Editing an antibody against a Sphingomonas DUF2147 protein

The target is a DUF2147 domain-containing protein from an unclassified Sphingomonas, possibly just one domain of it: MRFLVLAASLVTAPALGQEAPAQPCARFAAFAPTKAPDLQGLWDFVMDAGPQLSRGYMAIGPIDGGWAGSLTPYSNNSLAIRSVTVDGTAVKLVVASREADVTFTGQLVEGGTMMCGTVAYHGGRIFPMIARHRPHLVYRPAG

The starting binder is an antibody Fv with a heavy and a light chain: VH: QVQLQESGPGLVAPSQSLSITCTVSGFSLTEEDVNWVRQPPGKGLEWLGMIAFLGDTSYNSALKSRLSISKDNSKSQVFLKMNSLHTDDTARYYCARTEVGALVYWGQGTTVTVSS VL: DIVLTQSPASLSASVGETVTITCRASGNLYDNVAWYQQKQGKSPQLLVYYADYLADGVPSRFSGSGSGTQYSLKINSLQPDDFGSYYCQHRYDDFVTFGGGTKLEIK

The predicted pose of the binder on its target:
């Protein structure tokens, strides 16, 4: 079954954005960093976009003053991650899409090896998303 | 150290069901996806299905009506069940852990022979 | 569904040669391509992921390349330990598919 939190399985379209979105972080251990998290590398993502799950990877790397990268669904073209903002455990990704930028808002959990939260599309649709860090699969270019 | 190990029945009669267990160590099934892949003797690899870390499953469309994948997170075990066996289901069966769309860690595989 | 066609199905080469194995697809793979080596009697081992990234511990004489519907694995300076079978793999949506394999034999 999909990773929907049981309380969020009720279809609640927040008419005014008053109700909390699905609680994708509820099952994960809280993270208390003692130093700035290192987000560099590949991340496996899964987003619950209704009847279908969207899966793929993100590649996040350092830039001057922060982080940026790309988001690649398995069955579609890569999208730019324009910015990644981290404040304590809070994480915000701004992803360029064809229609308009899409924002992920969430937090680092499980000792910083995961991020979880929600993706907000234009028009107010909100979808849960979880990503799992794969730091050992980055920085080994072929040949 | 990440390890996966398959355990199965060895020999099974046609029309019966196959059950194989993948026991994992060095990681939690609450955080990782596990796939099933088989390989008939002398032939290529065939993906059977996956159970994701949150418990959702996906199956090879040609085999979906006969397959069921489940897991017990507390026992670190993933289960493959295949019904209505045919002799061409004879194969070496593997479990493997996914990272970024690739099958990075593989078990040793277990051979299942379907024969009367 | 995406179909992967590997070529050649079998290949013989001498130690020191360079060989290339090709994976063609019925649709765009978006670089979501992995390559595996399987030695006789052993489990497959990942060589390349996302078209051209080497897996940990894989020698740099292996390389992946390609785009769109055609991807290749290149092995420079073939070593005796390189013979075996090679498979490409793609993941699309929730599904995984493998190419038919290439058996590499040393002359």
């Amino acid at each position: 079954m999909r990773f929907l939190v049981l309380a969020a399985s009720l279809v609640t379209a927040p008419a005014l954005g008053q109700e909390a979105p699905a609680q994708p972080c509820a099952r994960f251990a809280a993270f208390a960093p003692t130093k700035a998290p290192d987000l560099q590398g590949l991340w496996d993502f899964v987003m619950d976009a209704g009847p279908q799950l969207s899966r793929g990877y993100m590649a996040i790397g350092p830039i001057d003053g922060g982080w940026a990268g790309s988001l690649t669904p398995y069955s579609n073209n890569s999208l730019a991650i324009r910015s990644v903002t981290v404040d304590g455990t809070a994480v915000k990704l701004v992803v360029a899409s064809r229609e308009a930028d899409v924002t992920f808002t969430g937090q680092l959990v499980e000792g910083g090896t995961m991020m979880c939260g929600t993706v907000a599309y234009h028009g107010g649709r909100i979808f849960p998303m979880i990503a799992r860090h794969r730091p050992h699969l980055v920085y080994r270019p072929a040949g | 150290q990440v390890q996966l190990q398959e355990s199965g029945p060895g020999l099974v009669a046609p029309s019966q069901s196959l059950s194989i267990t993948c026991t994992v160590s060095g990681f939690s099934l609450t955080e990782e996806d596990v796939n099933w892949v088989r390989q008939p003797p002398g032939k290529g690899l065939e993906w059977l299905g996956m159970i994701a870390f949150l418990g959702d499953t996906s199956y090879n469309s040609a085999l979906k009506s006969r397959l069921s994948i489940s897991k017990d997170n507390s026992k670190s075990q993933v289960f493959l069940k295949m019904n209505s066996l045919h002799t061409d289901d004879t194969a070496r069966y593997y479990c493997a852990r996914t990272e970024v769309g690739a099958l990075v860690y593989w078990g040793q595989g277990t051979t299942v022979t379907v024969s009367s | 569904d995406i179909v992967l066609t590997q070529s050649p199905a079998s290949l013989s080469a001498s130690v020191g040669e360079t060989v290339t194995i090709t994976c063609r697809a019925s649709g765009n793979l978006y670089d979501n391509v992995a390559w595996y080596q399987q030695k006789q009697g052993k489990s497959p081992q990942l060589l390349v992921y996302y078209a051209d990234y080497l897996a940990d511990g894989v020698p740099s004489r292996f390389s992946g390349s390609g785009s769109g519907t055609q991807y290749s694995l290149k092995i420079n300076s073939l070593q005796p330990d390189d013979f075996g079978s090679y498979y490409c793999q793609h993941r699309y949506d929730d599904f995984v598919t493998f190419g038919g394999g290439t058996k590499l034999e040393i002359k």

All structures here are computed models, and every binding outcome is a prediction drawn from them. Numbering runs sequentially along each chain. Antibody residues are marked heavy or light, and the rest belong to the target.

The site spans strands and loops. The strands offer hydrophobic L42, V46 and I130 alongside charged D44, R55 and R132. Loops contribute Y74 to N77, E110, and the stretch from R134 to A142. Each mutant is compared with the baseline, the best design up to that point.

What happens with light Y30I and light D94G together? Predicted affinity decreases. Light Y30, in CDR-L1, lies against S75, N76 and N77, and isoleucine no longer reaches S75. In CDR-L3, glycine gives up the salt bridge from light D94 to R55. Either loss could be responsible.

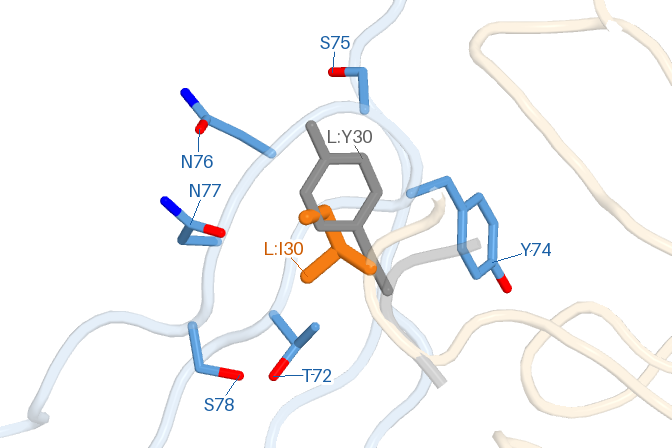
Light Y30I near S75, N76 and N77, with the old side chain gray, the new one orange and target residues blue. The close-ups each come from a single predicted structure, whose polar contacts are dashed; the text counts only contacts that most of the models share.

How about light Y30L alone? It is predicted to bind more weakly. Leucine touches only N76, suggesting that a branched side chain covers this polar loop less well than tyrosine's broad ring. Farther off, heavy E99 gains a salt bridge to R134, while heavy D33 loses its own to R132 and heavy L54 leaves R27.

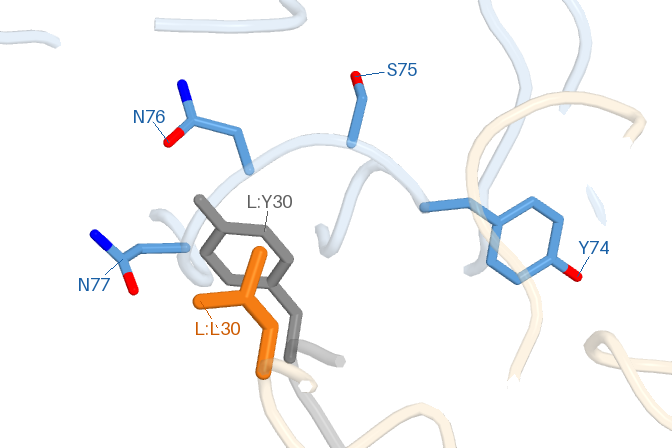
Light Y30L with target residues Y74 to N77.

Suppose we combine heavy F53H, light Y30F and light D56Y? This mutant badly underperforms in silico, and the model cannot place it with confidence. In the baseline, heavy F53 of CDR-H2 rests on V46, I130 and R132, a mostly greasy surface that histidine may suit less well. The other edits remove the hydroxyl of light Y30 and the acid that pairs light D56 with R140. We cannot tell which matters most.

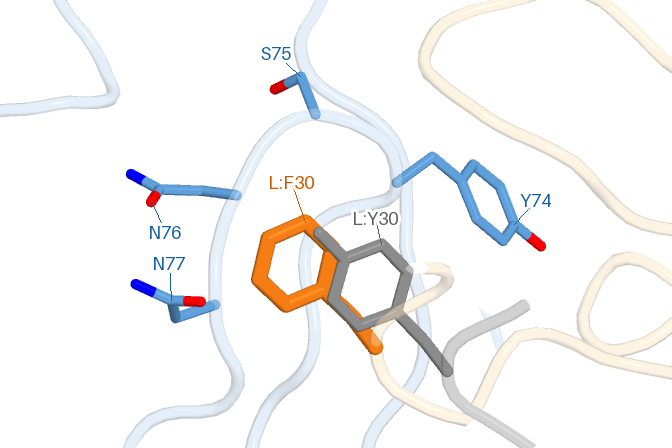
Light Y30F beside S75, N76 and N77.

What do heavy E31D and light D52G do? The pair is expected to hurt. Heavy E31, in CDR-H1, leans on M114 and hydrogen bonds through its backbone to R132, but sits near the like-charged E110. The shorter aspartate forms salt bridges with R27 and R132 instead. Meanwhile heavy D33 and heavy F53 lose R132, and heavy L54 loses R27, so the new pairings may simply displace old ones. Light position 52 only grazes the target either way.

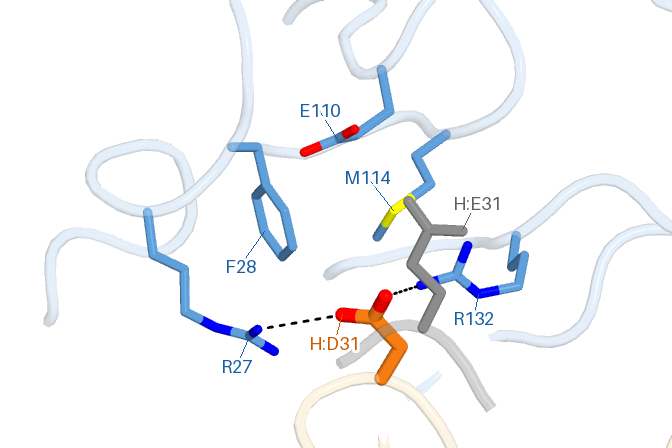
Heavy E31D among R27, E110, M114 and R132.

And light D52S with light D93N? Predicted affinity increases, and both edits enter the baseline. Light S52 stays at the fringe, much like the aspartate. Light D93 in CDR-L3 made little contact, whereas asparagine hydrogen bonds to the backbone of target L53 and R55. An amide can donate hydrogen bonds where a carboxylate only accepts them, which is a plausible explanation, though neither edit is tested alone.

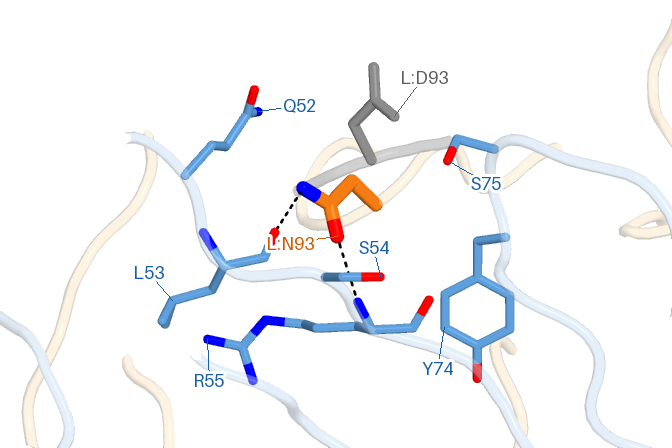
Light D93N near target L53, S54 and R55.

Where do heavy E32F, heavy F53Y and light Y53F take us? Predicted affinity falls sharply, and no reliable binding pose emerges. Heavy E32 had a salt bridge to R134, which phenylalanine cannot make. Heavy Y53 adds a hydroxyl to the ring that sat on V46 and I130, while light F53 takes one from the ring that sat on Y139. The cause remains unresolved.

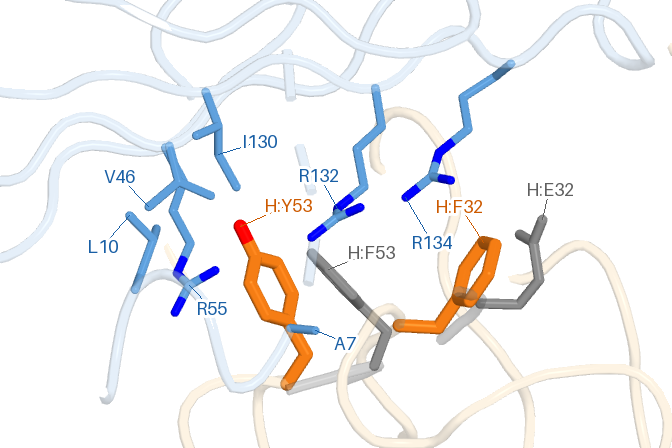
Heavy F53Y and heavy E32F with V46, I130, R132 and R134.

What if heavy E31D is paired with light Y53S? The mutant is predicted to bind much more weakly. Heavy D31 again forms a salt bridge with R132, and again heavy D33 loses that partner, as though the acids compete. In CDR-L2, serine trades the ring's packing on Y139 for a hydrogen bond to the R140 backbone. Heavy L54 also leaves R27, and heavy V100 leaves R134.

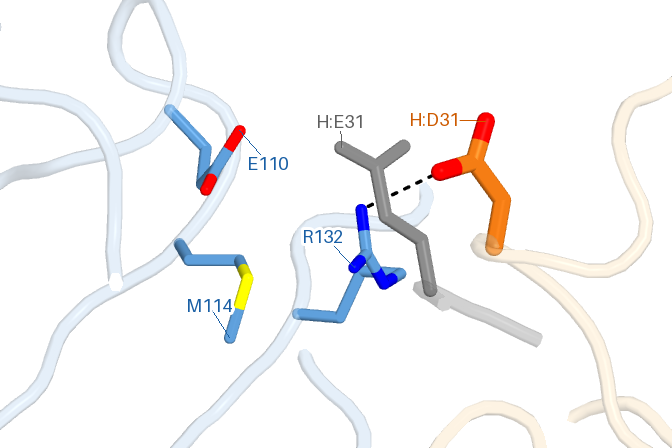
Heavy E31D with E110, M114 and R132.

What does reversing the charge with heavy E31K do? It outperforms the baseline in silico and is carried forward. Lysine keeps the M114 packing and the backbone hydrogen bond to R132, and now lies against E110 and forms a salt bridge with it. Repulsion has become attraction, the likely source of the gain, even though light A55 loses a backbone hydrogen bond to R140.

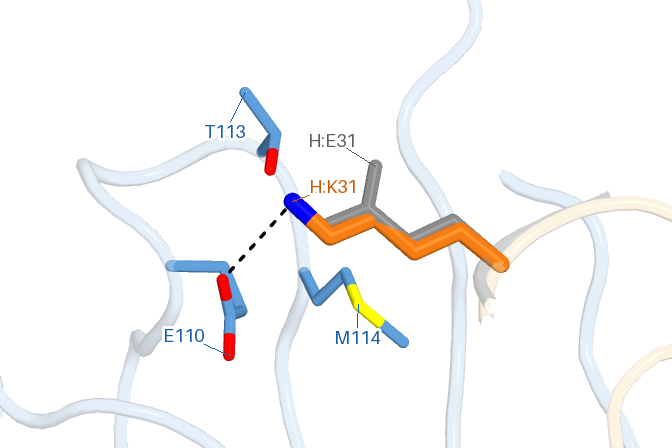
Heavy E31K beside E110, T113 and M114.

How do heavy F53I, heavy R97E and light L54V fare? They are expected to hurt greatly. Heavy I53 is hydrophobic, yet it loses the ring's hold on V46 and I130. Heavy E97, in CDR-H3, removes a positive charge near R134 but forms no salt bridge in return. Light V54 only brushes R140, where leucine packed. Lost packing may dominate, and a new pairing of heavy D33 with R55 does not rescue the mutant.

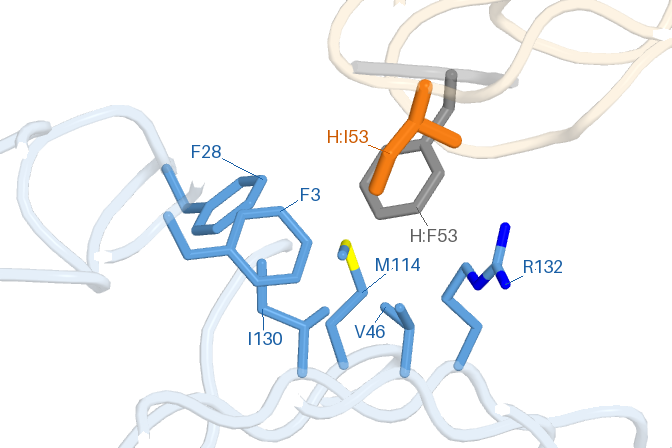
Heavy F53I near F3, V46, I130 and R132.

What about heavy D56V, heavy E99D and heavy G101L? Predicted affinity drops steeply. Heavy V56 exchanges a salt bridge to R55 for packing on target L53. In CDR-H3, heavy D99 keeps its hydrogen bond to H136 and gains a salt bridge to R134, but leaves L137. Heavy L101 keeps the backbone bond to Y74 and adds packing there. Elsewhere, heavy L54 comes off F3 and light N93 loses its bond to target L53. The new contacts apparently cannot cover these losses.

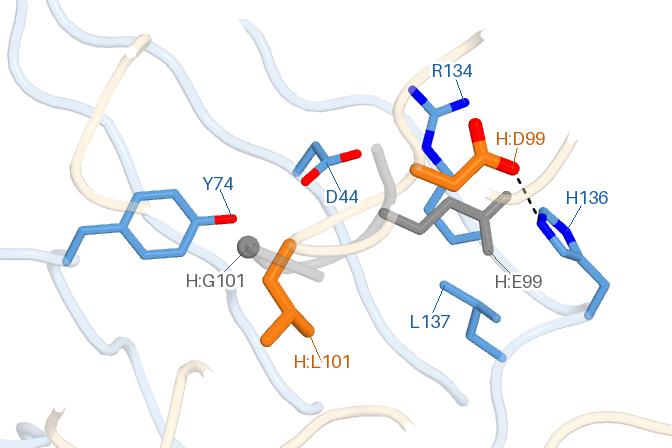
Heavy E99D and heavy G101L with Y74, R134, H136 and L137.

Now take heavy D56H, heavy V100A and light Y92P: what follows? Far weaker binding is predicted. Heavy H56 loses R55 and finds no lasting partner. Heavy V100 nestled among L42, Y57, R134 and L137, and alanine retains only Y57 and the backbone bond to D44, probably leaving hydrophobic space unfilled. Light P92 hardly meets S75, where tyrosine packed. Heavy L54 again leaves F3, and light N93 again leaves target L53.

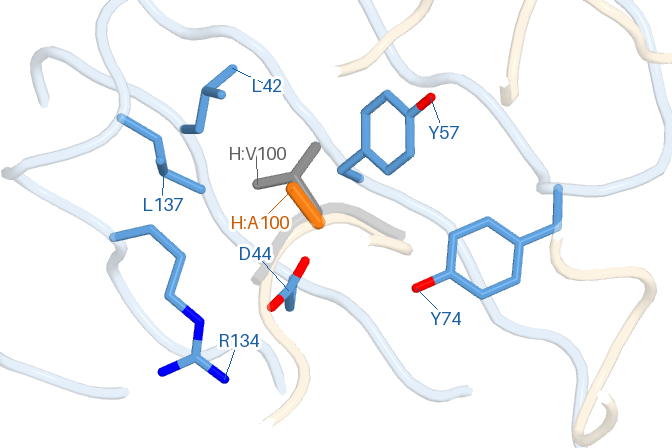
Heavy V100A among L42, D44, Y57 and L137.

What comes of heavy T98Y with light D94Q? This pair underperforms in silico. Heavy position 98 remains marginal to the interface despite the large ring. Neutral light Q94 gives up both the packing and the salt bridge with R55. That loss may contribute, but so might the added bulk in CDR-H3.

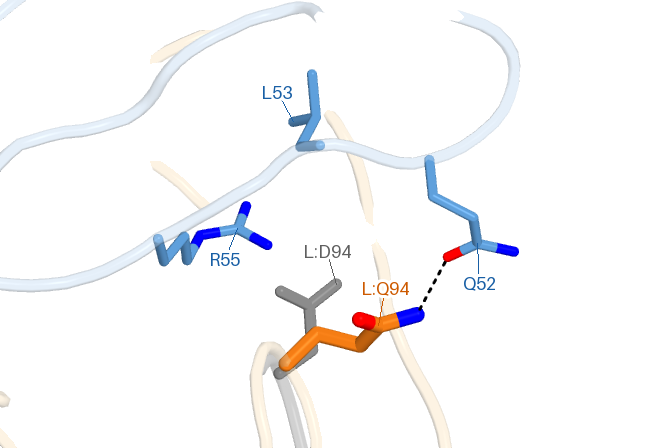
Light D94Q near Q52, L53 and R55 of the target.

Does light R91Q change things? Predicted affinity is essentially unchanged, so the baseline stays. Glutamine keeps the packing on Y74 and removes a positive charge near R55. Heavy D33 gains a salt bridge to R55 and heavy F53 reaches F28, while light D94 stops packing on R55. The shifts may cancel, or the repulsion may have cost little.

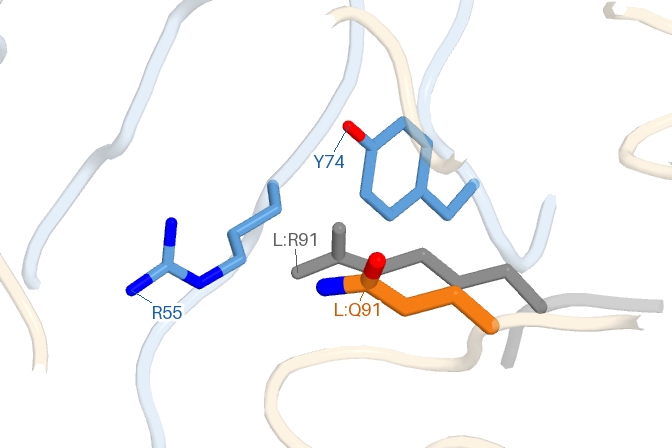
Light R91Q with R55 and Y74.

And heavy T98S, light S52Y and light A55L? Together they are expected to help, and all three join the baseline. Heavy S98 only skims R134, much as threonine did. Light Y52 makes no persistent contact, and light L55 brushes L137 where alanine brushed R140. These contacts do not explain the gain.

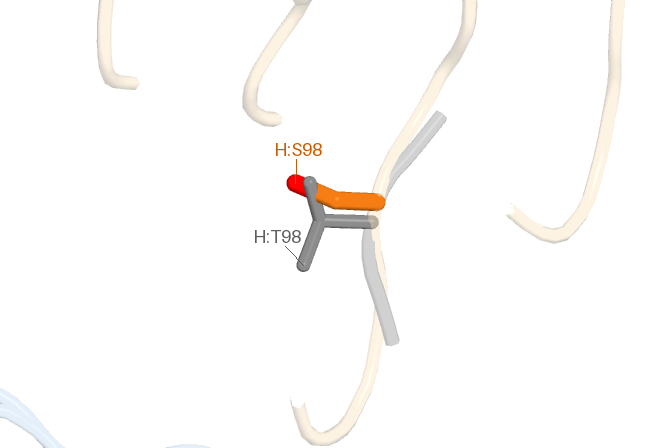
Heavy T98S, with no target residue close enough to be drawn.

What is the effect of heavy D33S with light Y49K? Predicted affinity decreases greatly, and the binding pose becomes uncertain. Serine cannot make the salt bridge from heavy D33 to R132. Light Y49, a framework residue, packed on L137 and hydrogen bonded to the V138 backbone, and lysine substitutes a flexible, charged chain for that ring. Either edit could account for the drop.

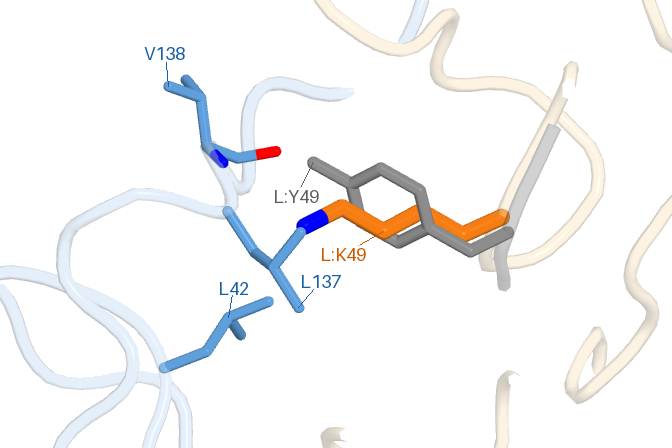
Light Y49K, laid onto the earlier design's pose, near L42, L137 and V138.

How do heavy G55A, light Y50A and light D94E compare? They perform about the same in silico and are not kept. Heavy position 55 has no steady partner with either residue. Light A50 still touches Y57 but loses the hydrogen bond, and light E94 loses the salt bridge to R55. Those bonds may be dispensable, or offset as heavy E99 packs on H136 and light N32 bonds to the Y74 backbone.

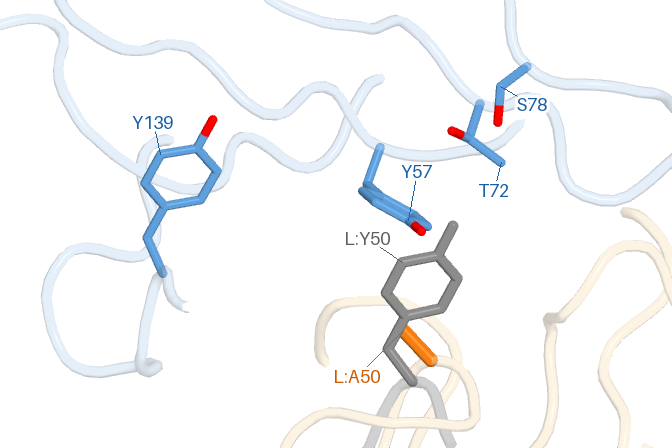
Light Y50A near Y57, T72, S78 and Y139.

The best design overall carries heavy E31K and T98S with light D52Y, A55L and D93N. It has a confidently modelled interface and is predicted to bind far more tightly than the start: VH: QVQLQESGPGLVAPSQSLSITCTVSGFSLTKEDVNWVRQPPGKGLEWLGMIAFLGDTSYNSALKSRLSISKDNSKSQVFLKMNSLHTDDTARYYCARSEVGALVYWGQGTTVTVSS VL: DIVLTQSPASLSASVGETVTITCRASGNLYDNVAWYQQKQGKSPQLLVYYAYYLLDGVPSRFSGSGSGTQYSLKINSLQPDDFGSYYCQHRYNDFVTFGGGTKLEIK

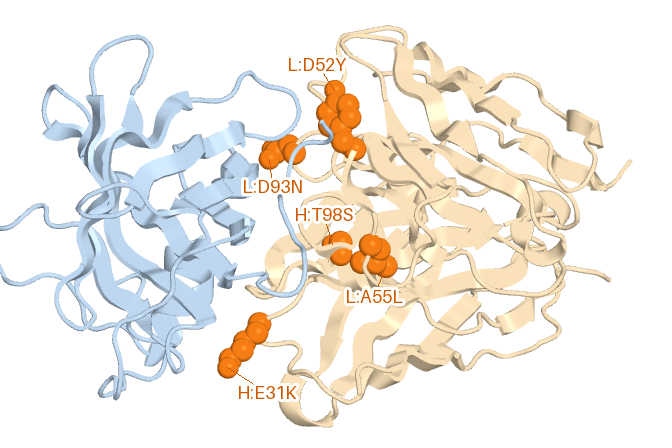
The final complex, with the target pale blue, the binder pale orange and the side chains that differ from the start as orange spheres.

So what does this target want? The clearest single-edit predictions favor lysine at heavy 31, facing E110, and tyrosine over leucine at light 30, across S75 to N77. From combined edits, they favor an amide at light 93 that bonds to the target backbone, and, for unclear reasons, heavy S98 with light Y52 and L55.

They also favor keeping hydrophobic coverage: heavy F53 on V46 and I130, heavy V100 among L42, Y57 and L137, and light Y49 and Y53 along L137 to P141. Acids at heavy 32, 33 and 56 answer R134, R132 and R55. Every mutant altering any of these positions is predicted to bind much more weakly, although each carries other edits too. Light 91 tolerates glutamine, and light 50 and 94 show some latitude.

The predictions argue against shrinking the side chains that cover the hydrophobic patches, removing those heavy-chain acids, or placing aspartate at heavy 31, where it may draw R132 away from heavy D33. On this arginine-rich surface, a new salt bridge has to be weighed against the contacts it displaces.